The starting design is a 65-residue minibinder that rests its second helix, its third strand and nearby loops against a lipocalin-like domain-containing protein from Flavobacteriaceae.

Target sequence: MRPLYTLILCLALFGCKDKIVKSDLNFITGYWEIEKVTLPDGSKKEYPVNTSIDYMEVNNLMGFRKKVQPKFNGTYDTSNDAELFTIYERDGVFFMNYKTELSEWQEKIVSLSKNNLSLKSEDNITYHYKRFEPININ

Starting binder: QPLQAPRVRRFKTLEEVRRAIEEARAAGDDFGRGIKLIFPDGSVYFLRRQLDVEIAEFLLSRLEQ

Structure prediction before any mutation:
């Protein structure tokens, strides 16, 4: 392989990150399982499967997040504690802005694809989710 | 209206934070509007779910060393 092609390929790999565009936000809809978190010092804590599952829904830059609880009969409960959010863009970066009556906070969308979602809190904790596919147990 | 606000708890010692984290773990899923913990070093951590309690406990353990 010529050295020039090798250099270009290496640069393409280092520069090849998924830029999140507005149409990608539709990937947020669905179920998400926490996989790991990255702490402010860069260390990581990994979680067993099914430790925490959220359901999210997005439509027109607005949505909600709910905690999901499995039941004995194989169905899922969602909490009544839906966190409503809006999504806005600043300098090519998307943020989820959560608002309740007395509190407002945000999470930066660090990465987003069909099966992966990473959100960074204001506390500099990055939550890494993978898509969860609920199993029909009826 | 106070039931709609997140609870804010400010701590002077790490032992007080540990007790608060143990209370939050025992609460199950009953976080209401959330719990804002203010650590002795002034850092703020927001508990909305059990995952956040696990993270806060991990952060506390590192401060205790």
């Amino acid at each position: 392989m010529r050295p020039l092609y090798t250099l270009i390929l290496c640069l393409a790999l280092f520069g090849c990150k998924d830029k999140i565009v507005k149409s990608d936000l539709n990937f947020i809809t669905g179920y998400w399982e926490i996989e790991k978190v990255t702490l402010p010092d860069g260390s990581k804590k990994e979680y067993p499967v099914n430790t925490s599952i959220d359901y999210m829904e997005v439509n027109n830059l607005m949505g909600f997040r709910k905690k999901v609880q499995p039941k004995f009969n194989g169905t899922y409960d969602t909490s009544n504690d839906a966190e409503l959010f809006t999504i806005y863009e600043r300098d090519g970066v998307f943020f989820m802005n959560y608002k309740t009556e007395l509190s407002e906070w945000q999470e930066k969308i660090v990465s987003l694809s069909k099966n992966n979602l990473s959100l960074k809190s204001e506390d500099n904790i990055t939550y890494h989710y993978k898509r969860f596919e609920p199993i029909n147990i009826n | 209206q106070p039931l709609q606000a997140p609870r804010v708890r400010r701590f002077k010692t790490l032992e007080e934070v540990r007790r608060a984290i143990e209370e939050a773990r025992a609460a199950g899923d009953d976080f209401g509007r959330g719990i804002k913990l203010i650590f002795p070093d002034g850092s703020v951590y927001f508990l909305r779910r059990q995952l956040d309690v696990e993270i806060a406990e991990f952060l506390l353990s590192r401060l205790e060393q």

Along the helix, binder L51, I55 and F58 cover a hydrophobic patch formed by target I34, V37, L39, Y47, I125 and Y127. Binder Y45 and F46 sit on the strand, and in the following loop R48 lies against target W105 while R49 forms a salt bridge with target D54. All structures and binding changes described here are computed predictions, with no measurement to confirm them. Each variant makes one swap in the reference, the best design so far.

Binder R62, on the second helix, forms a salt bridge with target D41 and a hydrogen bond to target S43. What does R62T do?

The swap is predicted to weaken binding, so the starting design remains the reference. The variant cannot be placed reliably on the target, which leaves its contacts and the cause unknown.

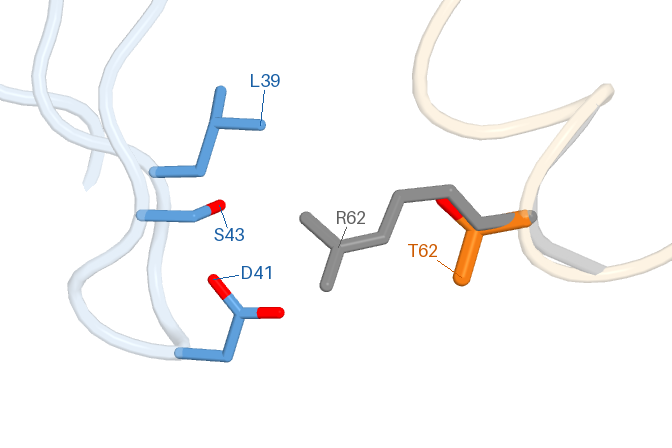
R62T overlaid on the earlier design's pose, with the old side chain in gray, the new one in orange and target L39, D41 and S43 in blue. These views use one predicted model apiece and draw its polar contacts as dashes; the text goes by what most predictions agree on, which may be fewer bonds.

On the same helix, binder D52 hydrogen-bonds to target Y127. How does D52Y fare?

Predicted binding is reduced, and aspartate stays. No dependable bound structure emerges, so it is only a guess that a bulky ring fits poorly where a small carboxylate meets the target's hydroxyl.

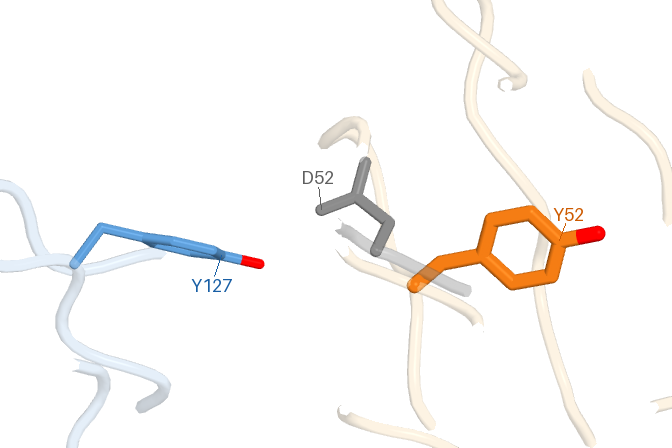
D52Y beside target Y127.

Binder E54, also on this helix, only grazes target K45 and Y47. What happens when E54D shortens it by one carbon?

Predicted binding is improved, and E54D joins the reference. The aspartate forms a salt bridge with target K45 and both hydrogen-bonds to and rests against target Y47. Nearby, binder F58 gains contact with target K45, and binder L59 with target L39. The shorter side chain probably holds the same charge in a better position, letting the helix settle closer.

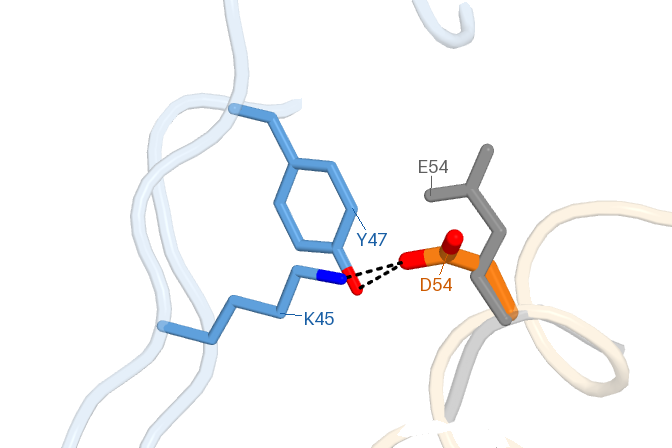
E54D with target K45 and Y47.

In this reference, binder F46 on the third strand brushes target S103 and D123. What follows from F46T?

This swap is predicted to strengthen binding and is carried forward. Threonine hydrogen-bonds to target D123 through both backbone and side chain. Binder Q4 also gains contact with target S103, although binder D54 loses its packing against target Y47. A small polar residue seems to suit this acidic loop better than a loosely placed ring.

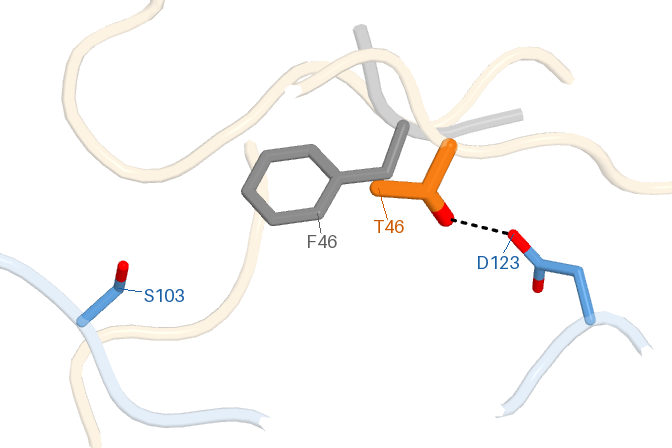
F46T with target S103 and D123.

Binder R62 still pairs with target D41 and S43. How does the aromatic swap R62Y compare?

Predicted binding is greatly reduced, and the reference stands. Tyrosine touches and hydrogen-bonds to target D41, but the salt bridge and the bond to S43 disappear. Farther away, binder L3 gains contacts with target K99, S103 and E104, while binder Q4 leaves target S103 and binder R33 leaves target L102. The rigid ring may shift how the binder sits.

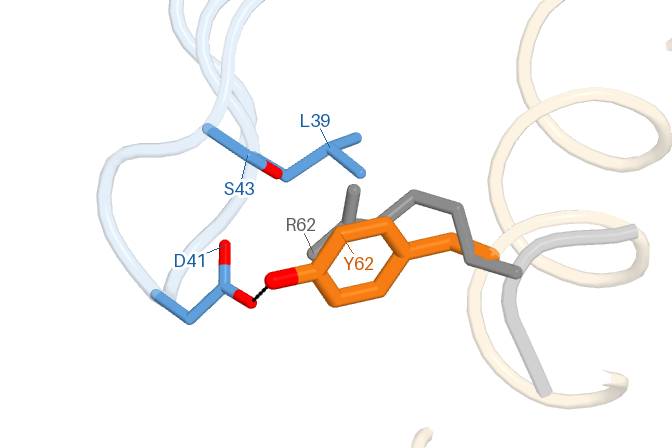
R62Y among target L39, D41 and S43.

Binder Q4, in the N-terminal loop, lies against target L102 and S103. Does adding a negative charge with Q4E matter?

Predicted binding is essentially unchanged, and glutamine is retained. Glutamate only skims those residues, binder L3 picks up target E104, and binder R62 loses its hydrogen bond to target S43. The packing at position 4 probably contributes little.

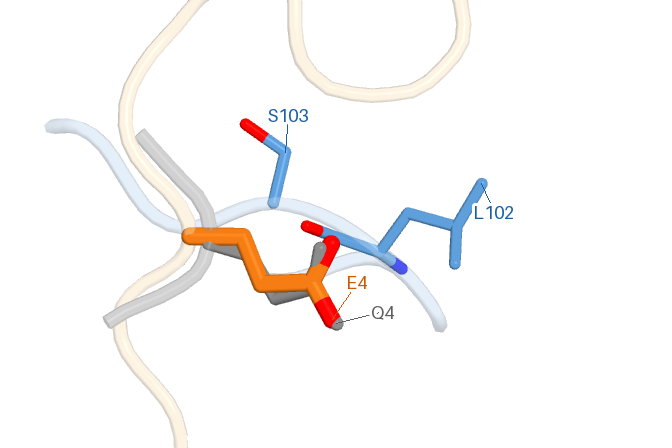
Q4E near target L102 and S103.

What if R62V replaces the binder arginine that bonds to target D41 and S43 with a small hydrophobic residue?

Predicted binding stays about level, and the reference keeps arginine. Valine makes only glancing contact with target L39, D41 and S43. Binder L3 gains target K99, S103 and E104, while binder Q4 loses S103. The salt bridge thus appears dispensable, so its loss alone cannot account for the threonine and tyrosine results. The contacts do not explain why valine is tolerated and the similarly sized threonine is not.

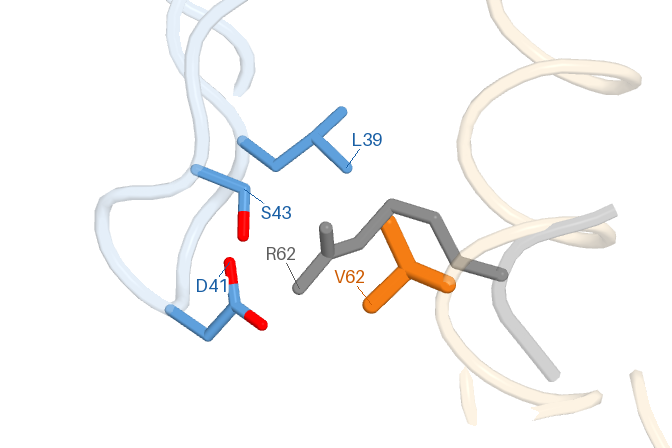
R62V with target L39, D41 and S43.

Binder R48, in the loop before the second helix, hydrogen-bonds to target S103 and lies against target W105. What is the effect of R48K, another positive side chain?

The swap is predicted to weaken binding sharply and is set aside. Lysine keeps both contacts, and only the packing of binder Q4 against target S103 is lost, which hardly explains so large a change. Arginine's flat guanidinium group may lie against tryptophan better than lysine's amine does.

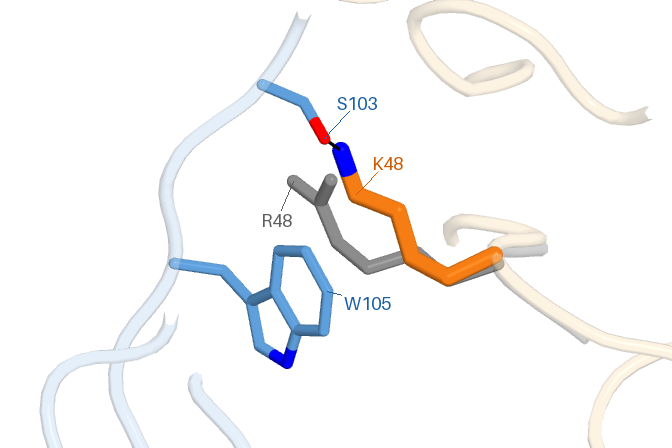
R48K with target S103 and W105.

Binder L51, early in the second helix, nestles among target I34, Y47 and Y127. How does the interface respond to L51H?

Predicted binding is much reduced, so leucine stays. Histidine retains only target Y127, and binder R49 loses its salt bridge with target D54 and its hydrogen bond to target Y129, though binder L3 gains target E104. A polar ring probably fits this hydrophobic pocket poorly and unsettles the adjacent loop.

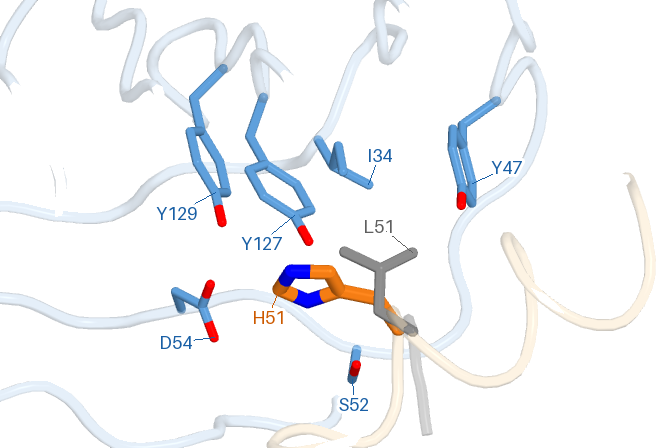
L51H amid target I34, Y47, S52, D54, Y127 and Y129.

Binder Y45, on the third strand, now leans on target I125. What comes of Y45M?

Predicted binding is greatly improved, and Y45M joins E54D + F46T in the reference. Methionine still touches target I125, and the gains appear along the helix: binder D54 packs against target Y47, binder I55 against target I125 and binder F58 against target S43. A slimmer, flexible side chain plausibly lets the helix seat more snugly.

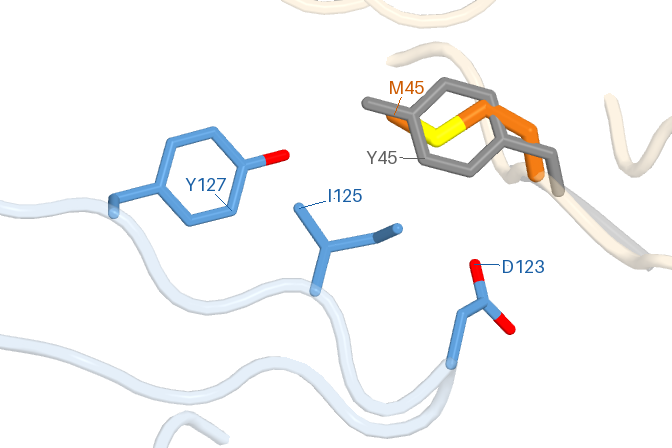
Y45M with target D123, I125 and Y127.

With binder R48 still contacting target S103 and W105, what does the branched hydrophobic swap R48I do?

It is predicted to weaken binding and is not kept. Isoleucine stays against target W105 but gives up the hydrogen bond to S103, suggesting that hydrophobic contact alone does not replace arginine.

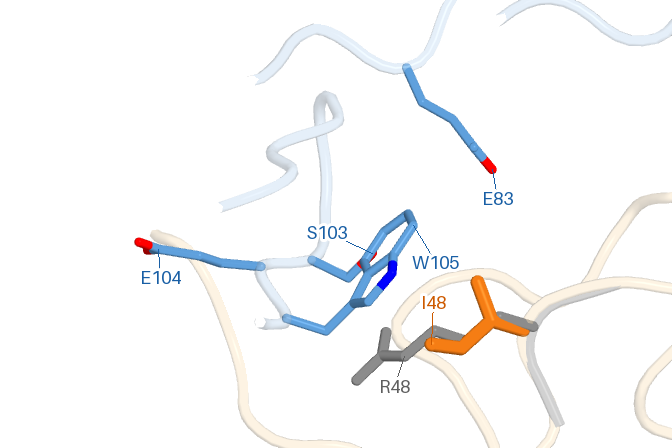
R48I near target E83, S103, E104 and W105.

Binder V44, on the third strand, scarcely reaches target D123. How does V44K affect the design?

Predicted binding is about the same, and valine remains. Lysine also makes only marginal contact with target D123 and forms no salt bridge. Opposite charges placed near each other do not necessarily pair.

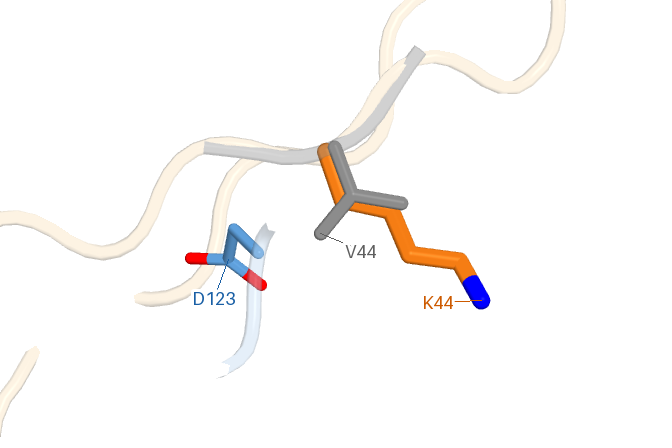
V44K beside target D123.

Binder loop residue D29 forms a salt bridge with target K67. What happens when D29Q removes its charge?

Predicted binding is effectively unchanged, leaving the reference as it is. Glutamine hydrogen-bonds to target K67, while binder R33 loses contact with target L102. A neutral polar partner apparently serves this lysine about as well as an acid.

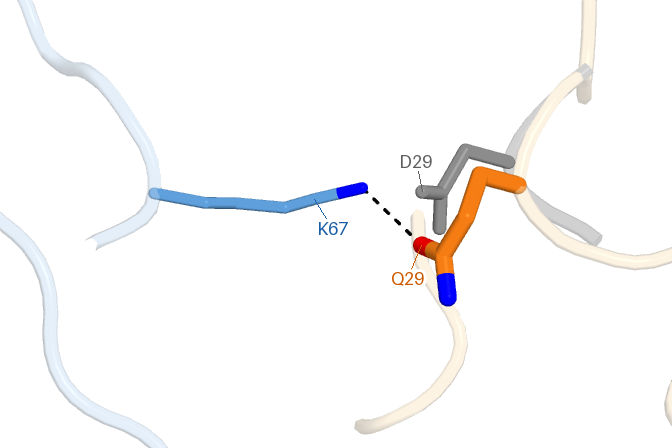
D29Q beside target K67.

Binder F58, on the second helix, spreads across target L39, S43, K44 and K45. How does F58I compare?

This swap is predicted to weaken binding greatly, so phenylalanine stays. Isoleucine reaches only target K45, and binder D54 loses its salt bridge with that lysine along with its hold on target Y47, although binder R62 gains target L39. The broad ring likely both covers this surface and supports the neighboring polar contacts.

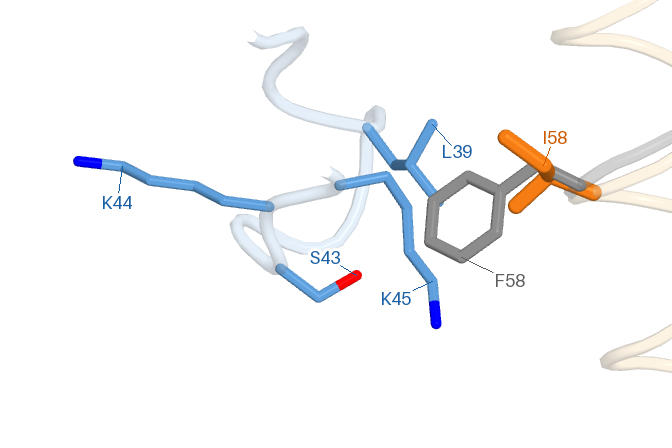
F58I with target L39, S43, K44 and K45.

In the current reference, binder Q4 touches target L102 and S103 only lightly. What does Q4H change?

Predicted binding holds roughly steady, and the swap is not adopted. Histidine rests against target L102, but as with glutamate, altered contacts at this position seem to count for little.

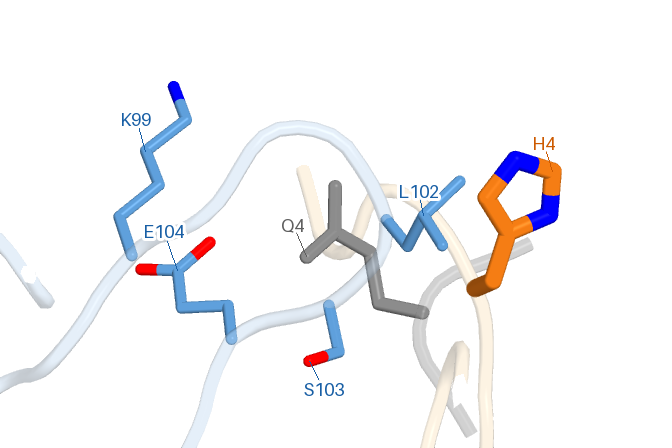
Q4H near target K99, L102, S103 and E104.

What results when R48M puts a long, uncharged side chain where binder R48 meets target S103 and W105?

Predicted binding is reduced, and arginine is retained. Methionine keeps contact with target W105 but not the hydrogen bond to S103. Since lysine keeps that bond and still fares poorly, arginine's advantage probably lies in its combination of shape and polar chemistry.

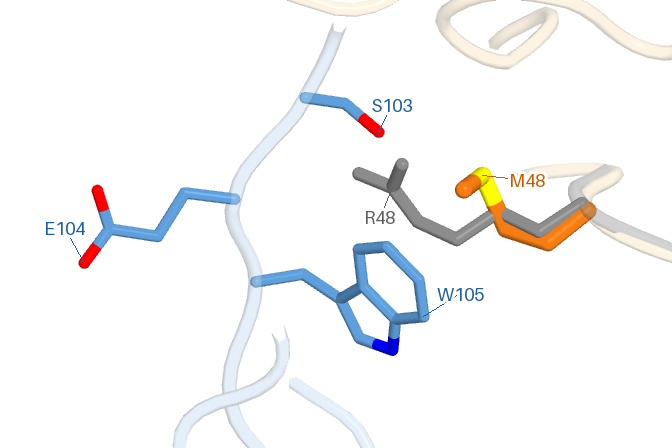
R48M with target S103, E104 and W105.

The best design overall carries E54D + F46T + Y45M. Its predicted binding is greatly improved over the start, and its interface is modelled with confidence.

Final binder: QPLQAPRVRRFKTLEEVRRAIEEARAAGDDFGRGIKLIFPDGSVMTLRRQLDVDIAEFLLSRLEQ

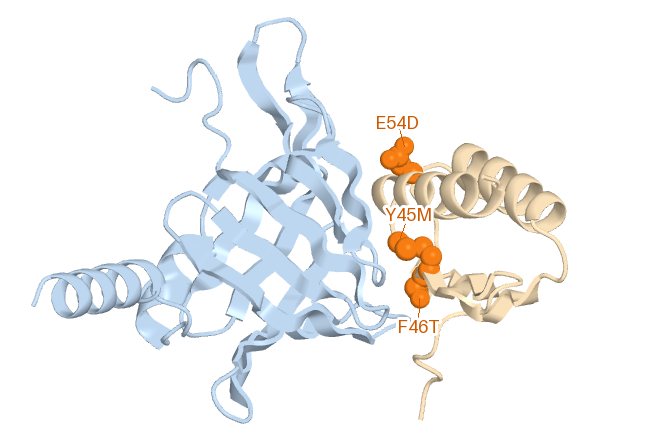
The whole final complex, with the target in pale blue, the binder in pale orange and the side chains that differ from the start as orange spheres.

For this target, the predictions favor a helix with a hydrophobic face: leucine at binder position 51 against target I34, Y47 and Y127, and phenylalanine at 58 across target L39 and S43 to K45. Binder I55 and L59 extend that face, and binder R49 pairs with target D54 and E107, though none of these binder positions is varied. Short acids are favored alongside, with aspartate at binder 52 for target Y127 and at binder 54 for target K45 and Y47. On the binder's strand and adjoining loop, the preferred residues are methionine at 45 for target I125, threonine at 46 for target D123 and arginine at 48 for target S103 and W105.

Binder positions 4, 29 and 44 tolerate the swaps tried, and 62 accepts arginine or valine. The predictions argue against histidine at 51, tyrosine at 52, isoleucine at 58, threonine or tyrosine at 62, and lysine, isoleucine or methionine at 48.